# Mutating a minibinder against ribosomal protein uS10

The surface this binder covers is made of a helix, the strands beside it and the adjoining loops, which together offer hydrophobic side chains and exposed backbone. It belongs to small ribosomal subunit protein uS10 from Katanobacteria. The binder is a two-helix design of 68 residues.

Target sequence: MAKENNNKKDNNNKLRVKLKSYDVGTIDQSTQRIVDVAIRTGAKISGPVPLPTRVEIFSYQRAANNDKRSFEQFERRTHNRIIDILDPTANTIAELSNLKLPTGVGITIKS

Starting binder: GGEEEEEEEEEEEEEEEEEEKKQQIIFLMYLIKYLKKLIEKNAGNEKKKKEYIKMIKILYKKIKKLLQ

This is the structural model for those sequences.
Amino acid sequence: MAKENNNKKDNNNKLRVKLKSYDVGTIDQSTQRIVDVAIRTGAKISGPVPLPTRVEIFSYQRAANNDKRSFEQFERRTHNRIIDILDPTANTIAELSNLKLPTGVGITIKS
Amino acid sequence: GGEEEEEEEEEEEEEEEEEEKKQQIIFLMYLIKYLKKLIEKNAGNEKKKKEYIKMIKILYKKIKKLLQ
Repeated sequence: MAKENNNKKDNNNKLRVKLKSYDVGTIDQSTQRIVDVAIRTGAKISGPVPLPTRVEIFSYQRAANNDKRSFEQFERRTHNRIIDILDPTANTIAELSNLKLPTGVGITIKS
Repeated sequence: GGEEEEEEEEEEEEEEEEEEKKQQIIFLMYLIKYLKKLIEKNAGNEKKKKEYIKMIKILYKKIKKLLQ
């Protein structure tokens, strides 16, 4: 009960949208769509904030293993973005529900 | 050959479509959870409560469509 922000609870509604994708272009496009929805519906936004990119490196010998010093290395980058939608309206939720998520974008919402 | 490549391409499209549906359903479920919280916060506001319940019904309908 001892909260410093008790005076304006109705104004502190926040949707935190976390996006993750292996493709920078896809995640940036999705981020922009969400920002556009928030702006069109009159909600305020905080972000988008890029979180640290997770890098995974896979090293393995080629299938035939013809040379011990000949390795194939592949990396997978997981890009993360966070967007806070402040005071989302009923229209904001409706438009978000109509938003089509592109393939390869994971989305998590925390409120 | 080529027949195996076509079958693999079809399987990739189906898997991609299924993943897309799963992500959409998860997204809609999060939105429903948020709307339910708004109903609790606005328990004394019958107008807003009705509006949020209407939206939840729409979201459940969308989820049912995706599951079919």

All structures and binding effects here are computed, so experiments might show something different. Each mutant is built on, and compared with, the best design so far, which I call the reference. Mutations are always in the binder.

## L31F/K37R

Carrying L31F/K37R, the binder is predicted to bind less well than the starting design, which stays the reference. Leu31, on the binder's first helix, rests against Ile93, Leu96 and Ser97 of the target helix, while Lys37 grazes target Ser111. The mutant cannot be placed reliably. A phenyl ring may be too bulky here, but K37R could also contribute.

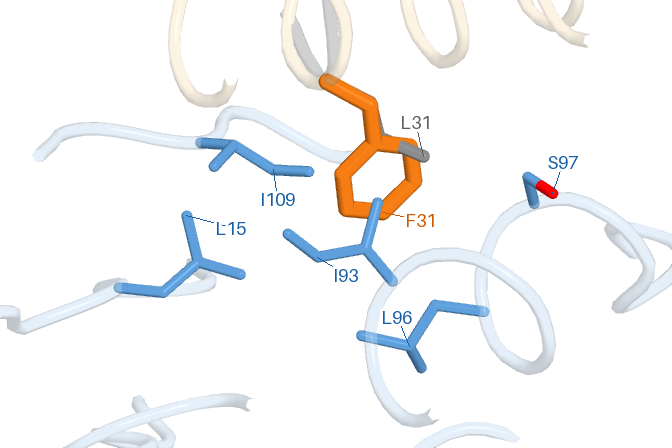
L31F near target Ile93, Leu96 and Ser97, with the old side chain in gray, the new one in orange and target residues in blue. Each close-up shows one of several predicted models, with close polar atoms joined by dashes; some don't hold up in repeat predictions, and the text doesn't count them.

## E20L/L59F

The E20L/L59F mutant is expected to bind more tightly, and it becomes the reference. Glu20 only brushes the target's Leu101–Thr103 loop, whereas Leu20 settles against Thr103. On the binder's second helix, Leu59 hardly reaches target Ser97, but Phe59 covers both Ile93 and Ser97. Binder Gln23 also gains hydrogen bonds to the backbone of target Pro102 and Val105. Better nonpolar packing is a plausible reason, though neither mutation can be credited alone.

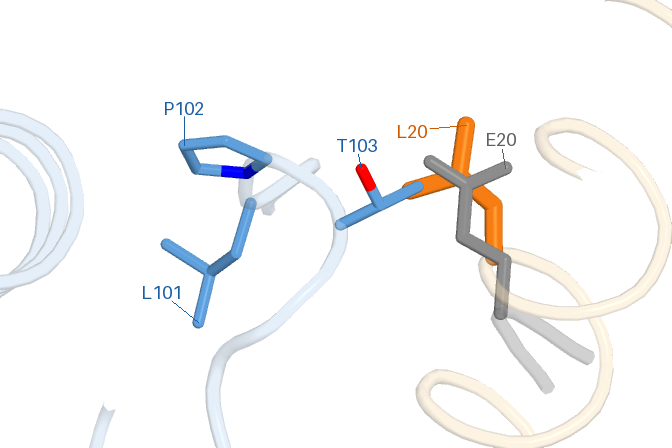
E20L beside target Leu101, Pro102 and Thr103.

## E16Q/L28Y/L31V

E16Q/L28Y/L31V makes predicted binding much weaker and is dropped. In the reference, Glu16 skims target Thr103, Leu28 lies on Ser97, and Leu31 meets Leu96 and Ser97. No dependable complex emerges for the mutant. Valine is shorter than leucine and less comfortable in a helix, while tyrosine needs more room, so the fit against the target helix probably suffers.

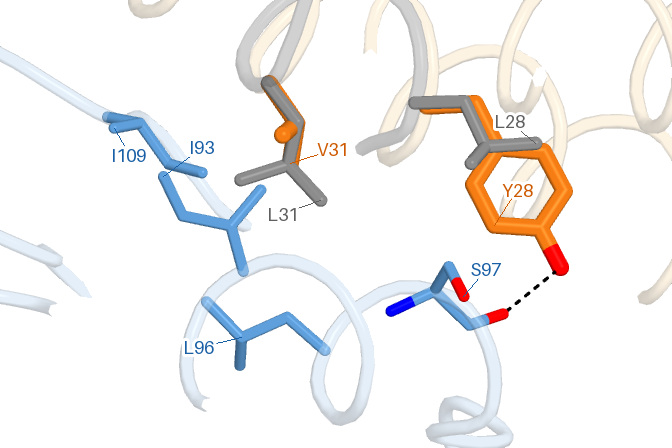
L31V and L28Y with target Ile93, Leu96, Ser97 and Ile109.

## Q24F/K37H

What Q24F/K37H produces is far weaker modelled binding, so the reference stands. Gln24 now only lightly touches target Leu99, as Lys37 does Ser111. Such marginal contacts do not explain the loss, and the mutant's placement is uncertain. One possibility is that phenylalanine sits poorly beside target backbone to which it cannot hydrogen-bond.

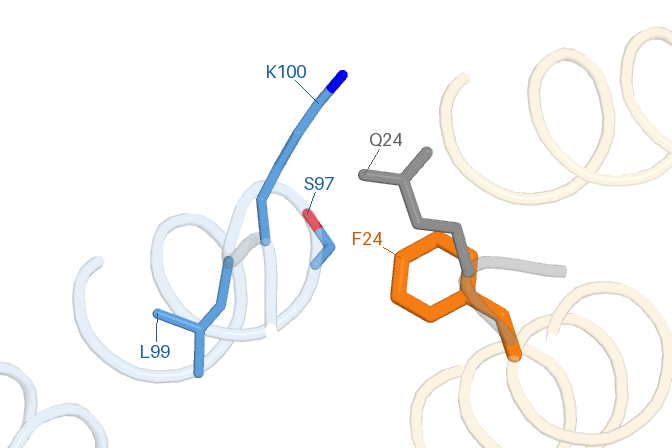
Q24F next to target Ser97, Leu99 and Lys100.

## F27Y/L28K/Y34F

F27Y/L28K/Y34F classifies as strongly affinity-reducing in the prediction and is discarded. Binder Phe27 contacts target Leu96, Ile107 and Ile109, Leu28 contacts Ser97, and Tyr34 nestles among Leu15, Pro88, Ile93 and Ser111. The mutant has no trustworthy binding mode. A hydroxyl added to a greasy patch, a new charge at position 28 or the loss of Tyr34's hydroxyl could each be responsible.

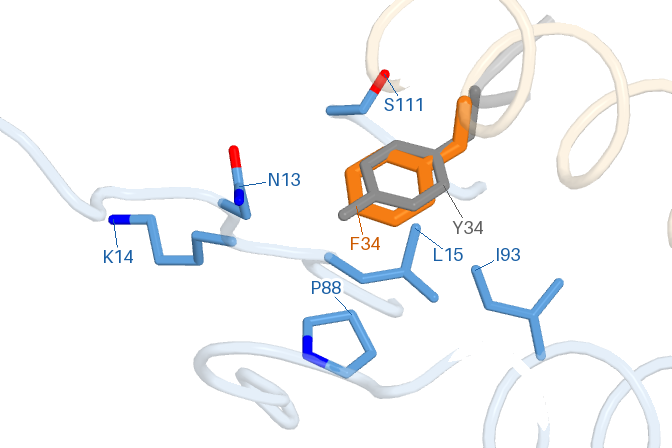
Y34F among target Leu15, Pro88, Ile93 and Ser111.

## F27I/L67M

The thing to know about F27I/L67M is that it strengthens the computed interaction, making it the new reference. Phe27 spans target Leu96, Ile107 and Ile109, while Ile27 keeps only Ile107. Binder position 67 has no lasting target contact before or after. The contacts do not account for the gain, although a smaller hydrophobe might let the helix seat more easily.

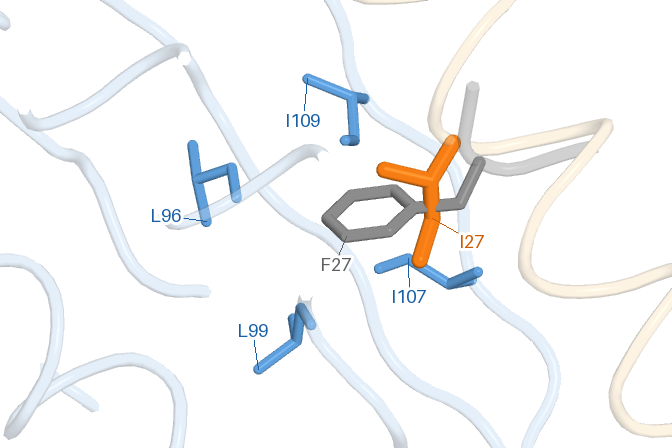
F27I facing target Leu96, Leu99, Ile107 and Ile109.

## Y30I/M55I

With Y30I/M55I, the binder is severely impaired in predicted binding, and the reference is kept. Tyr30 lies along the target strand at Thr108 and Ile109, and Met55 reaches from the second helix to target Ala90 and Ile93. The mutant finds no convincing position. Short, branched isoleucine may lack the reach needed at either site.

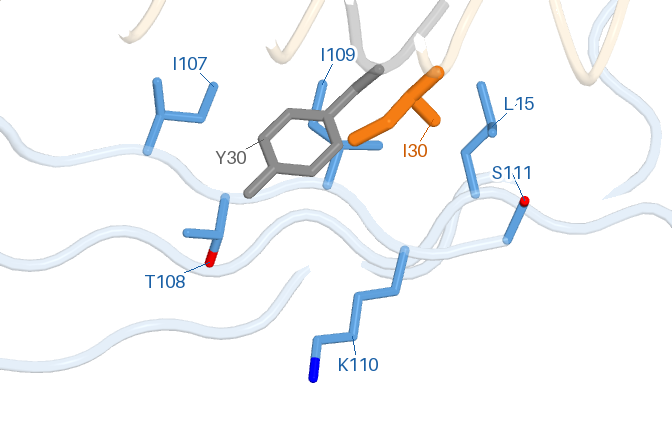
Y30I alongside target Ile107, Thr108 and Ile109.

## E19M/Y34Q

The E19M/Y34Q mutant is expected to bind far less tightly and is not kept. Glu19 touches target Thr103 and hydrogen-bonds to the Gly104 backbone, while Met19 holds on to nothing. Gln34 retains target Leu15 and Ser111, hydrogen-bonding to the latter, but loses the ring's contacts with Pro88 and Ile93. Binder Lys37 and Lys41 gain hydrogen bonds to target Ser111 and the Asn12 backbone, respectively, which apparently cannot compensate.

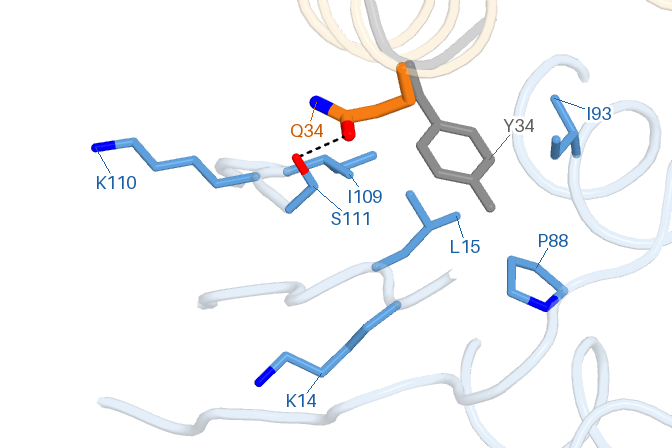
Y34Q with target Leu15, Pro88, Ile93 and Ser111.

## E19A/I26L/L38F

E19A/I26L/L38F makes no real difference to modelled binding, so it is left behind. Ala19 loses the hydrogen bond to target Gly104, Leu26 gives up a faint contact with Ile107, and binder Gln23 loses its bond to Pro102. In exchange, Phe38 sits more firmly on target Asn13 than leucine does, and binder Tyr52 meets Ala90. These changes may cancel, and they suggest that Glu19 is not indispensable.

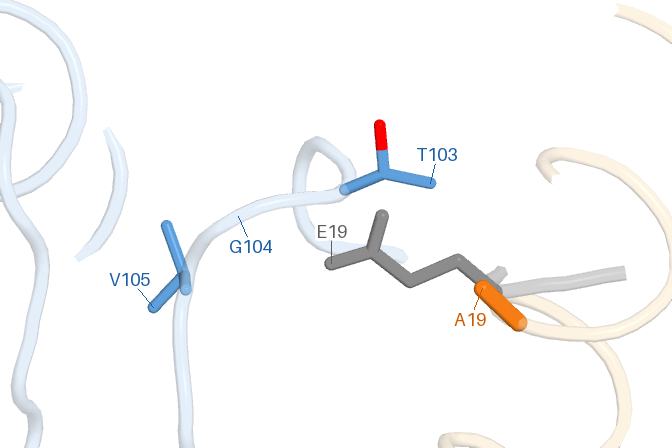
E19A beside target Thr103, Gly104 and Val105.

## L31R/L38R

What comes of L31R/L38R is much weaker predicted binding, and the pair is dropped. Leu31 sits on target Ile93, Leu96 and Ser97, while Leu38 just reaches Asn13 and Ile93. The mutant gives no reliable complex. Burying a long, charged arginine against this largely nonpolar surface is likely to be costly.

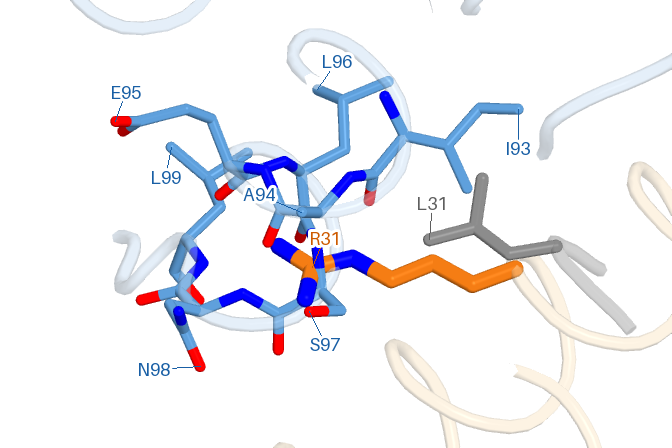
L31R, with the mutant overlaid on the earlier design's pose, near target Ile93, Leu96 and Ser97.

## E6G/Q23R/K33E

E6G/Q23R/K33E is computed to be about affinity-neutral, leaving the reference in place. Arg23 preserves glutamine's contact with target Leu101 and its backbone hydrogen bonds to Pro102 and Val105, then adds a bond to the Leu101 backbone and contact with Ile107. Binder Gln24 and Lys37 gain hydrogen bonds to target Ser97 and Ser111, respectively. Positions 6 and 33 stay off the interface. The cost of ordering and desolvating arginine may offset the additions.

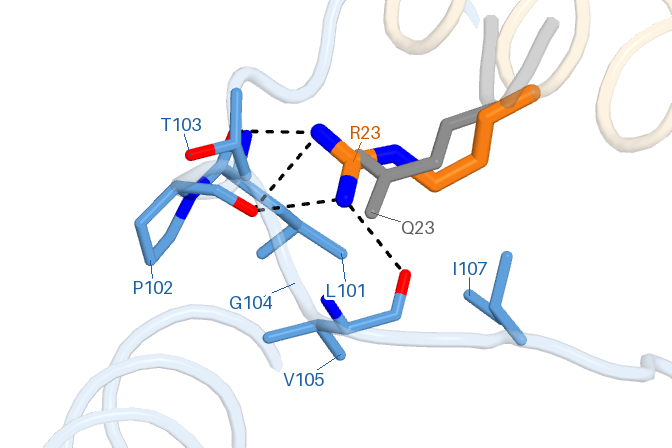
Q23R against target Leu101, Pro102, Val105 and Ile107.

## Q23R/Y30Q

The point about Q23R/Y30Q is that it leaves predicted binding much as it is, so the reference holds. Arg23 makes the same extra contacts. Gln30 keeps tyrosine's packing against target Thr108 and Ile109 and hydrogen-bonds to the Ile109 backbone, suggesting that a ring is optional here. Binder Gln24 bonds to target Ser97 and Leu31 reaches Ile109, but Glu19 lets go of Thr103 and Gly104.

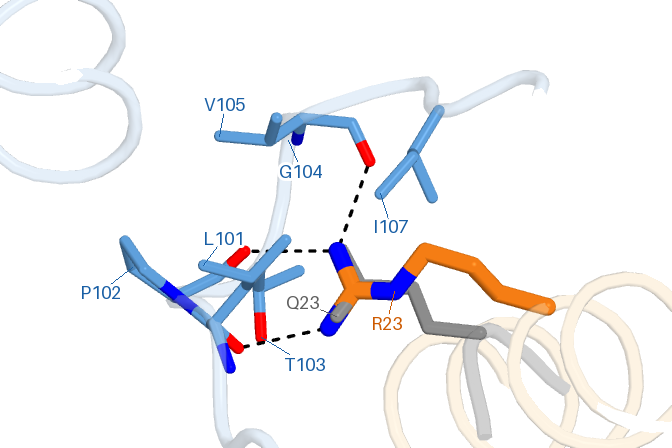
Q23R with the target's Leu101–Val105 loop and Ile107.

## Q23L/L35D

Carrying Q23L/L35D, the binder is predicted to be greatly impaired, and neither mutation is kept. Its placement is unresolved, but chemistry suggests causes. Leucine cannot make Gln23's side-chain hydrogen bonds to target Pro102 and Val105, and aspartate puts a charge where Leu35 leans on target Ile93.

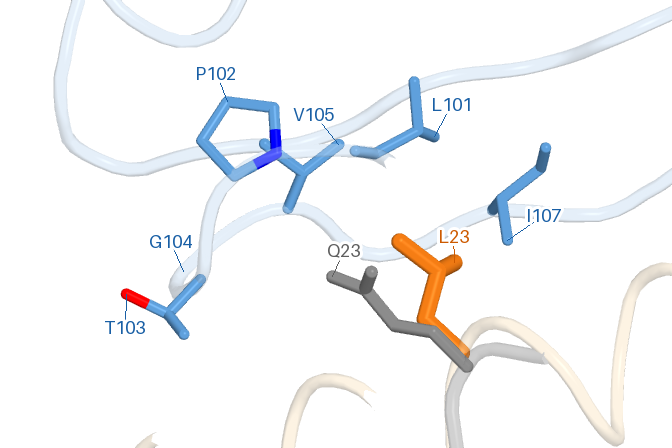
Q23L, with the mutant superimposed on the earlier design's pose, near target Leu101, Pro102 and Val105.

## Q24H/E40R/K57R

The Q24H/E40R/K57R mutant is expected to bind more tightly and takes over as the reference. Gln24 merely grazes target Leu99 and Lys100, whereas His24 hydrogen-bonds to the Ser97 backbone, something phenylalanine's ring cannot do. Binder positions 40 and 57 make no persistent target contact in either form. His24 is the tempting explanation, but it is not isolated: E40R changes the net charge, and Gln24 makes a similar bond in neutral mutants.

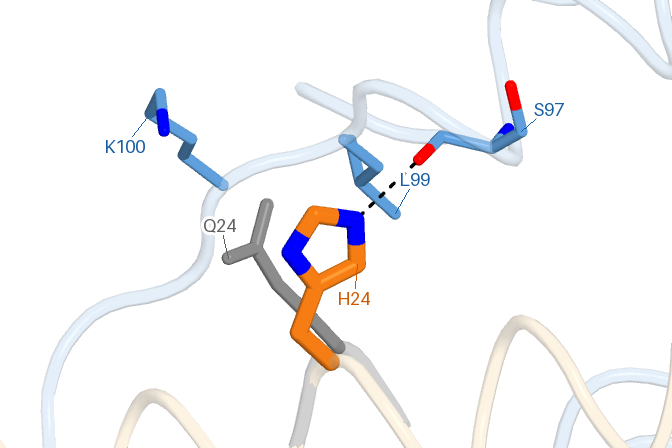
Q24H next to target Ser97, Leu99 and Lys100.

## Q23W/Y34L

Q23W/Y34L makes computed binding far weaker and is discarded, with no credible bound arrangement to inspect. Tryptophan may be too large where Gln23 bonds to the backbone of target Pro102 and Val105. Leucine probably cannot bridge target Leu15, Pro88, Ile93 and Ser111 as Tyr34 does.

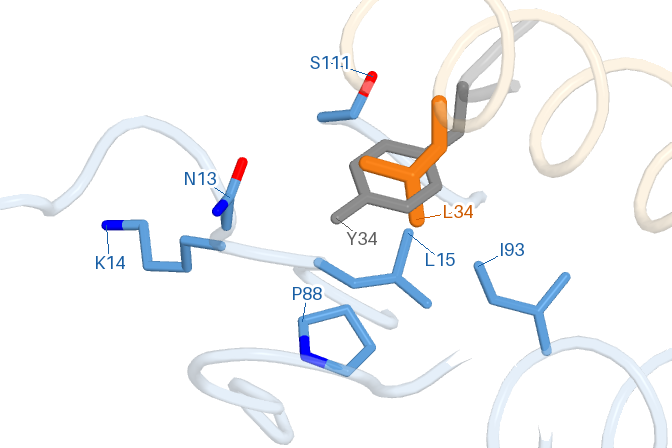
Y34L among target Leu15, Pro88, Ile93 and Ser111.

## K37F/N45S

What K37F/N45S produces is essentially unaltered modelled binding, so the reference remains. Lys37's hydrogen bond to the target Ser111 backbone gives way to a glancing contact between Phe37 and target Asn13. Position 45, in the binder's loop, stays out of the interface. This peripheral hydrogen bond seems to be worth little.

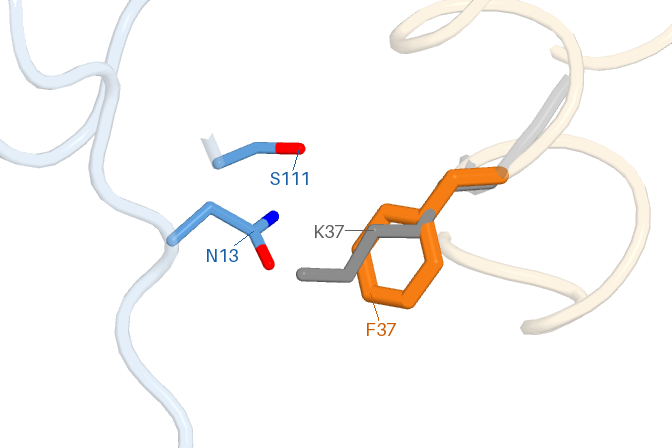
K37F near target Asn13 and Ser111.

## E8Q/K49R

E8Q/K49R comes out as roughly affinity-neutral in the prediction and is not carried forward. Neither position 8 on the binder's first helix nor position 49 on its second engages the target steadily, before or after, which fits the lack of effect.

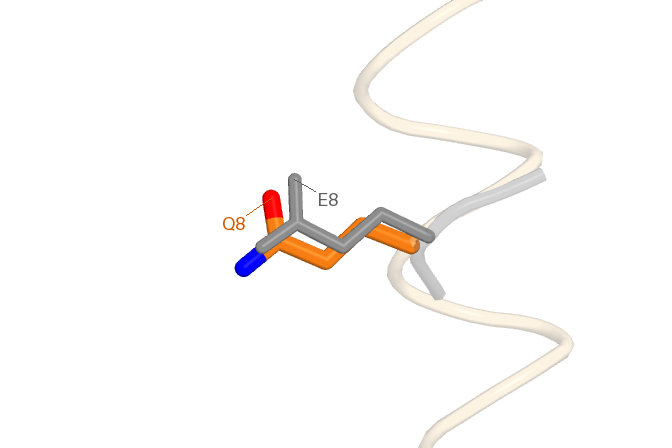
E8Q, with no target residue near enough to be drawn.

## Q23R/E51L

The thing to know about Q23R/E51L is that it leaves expected binding about level, and the reference is unchanged. Arg23 again adds a backbone hydrogen bond to target Leu101 and packing against Ile107. Binder position 51 only skims target Ala90 as either glutamate or leucine. Extra contacts need not mean higher predicted affinity.

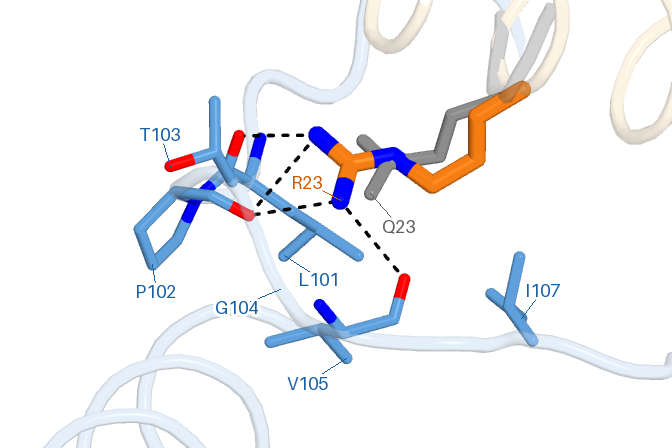
Q23R beside target Leu101, Pro102, Val105 and Ile107.

## The best design and what the predictions favor

The best design combines E20L/L59F, F27I/L67M and Q24H/E40R/K57R. It is predicted to bind far better than the start, with a confidently modelled interface.

Final binder: GGEEEEEEEEEEEEEEEEELKKQHIIILMYLIKYLKKLIRKNAGNEKKKKEYIKMIRIFYKKIKKLMQ

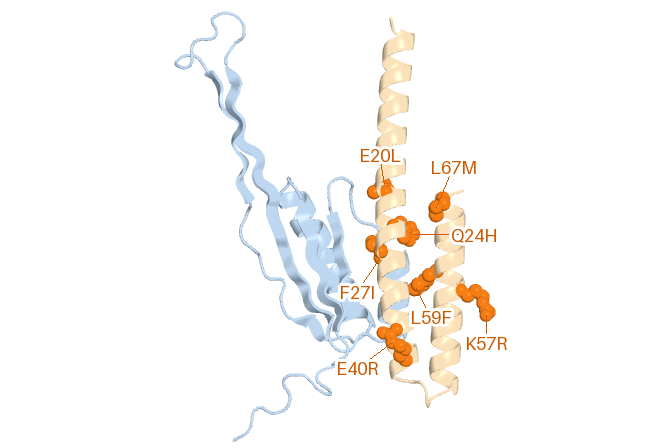
The final complex, with the target in pale blue, the binder in pale orange and side chains that differ from the start as orange spheres.

The predictions favor a hydrophobic face against the target's helix and strands. On the binder, that means a compact Ile27, leucines at 28, 31 and 35, and Tyr34 spanning target Leu15, Pro88 and Ile93, supported by Met55 and Phe59 from the second helix. Every mutant that alters Leu31 or Tyr34 fares worse, though always alongside other mutations. Position 30 accepts tyrosine, or glutamine in the company of Arg23.

Around the target's exposed backbone, they favor hydrogen-bonding side chains: glutamine or arginine at binder position 23 and histidine at 24, with Leu20 covering target Thr103 nearby. Peripheral positions such as 37 look more forgiving.

They argue against charges at binder positions 28, 31 and 35, hydrophobic replacements at 23 and 24, and short branched residues at 30, 31 and 55, with the caution that each of these warnings rests on mutations made in combination.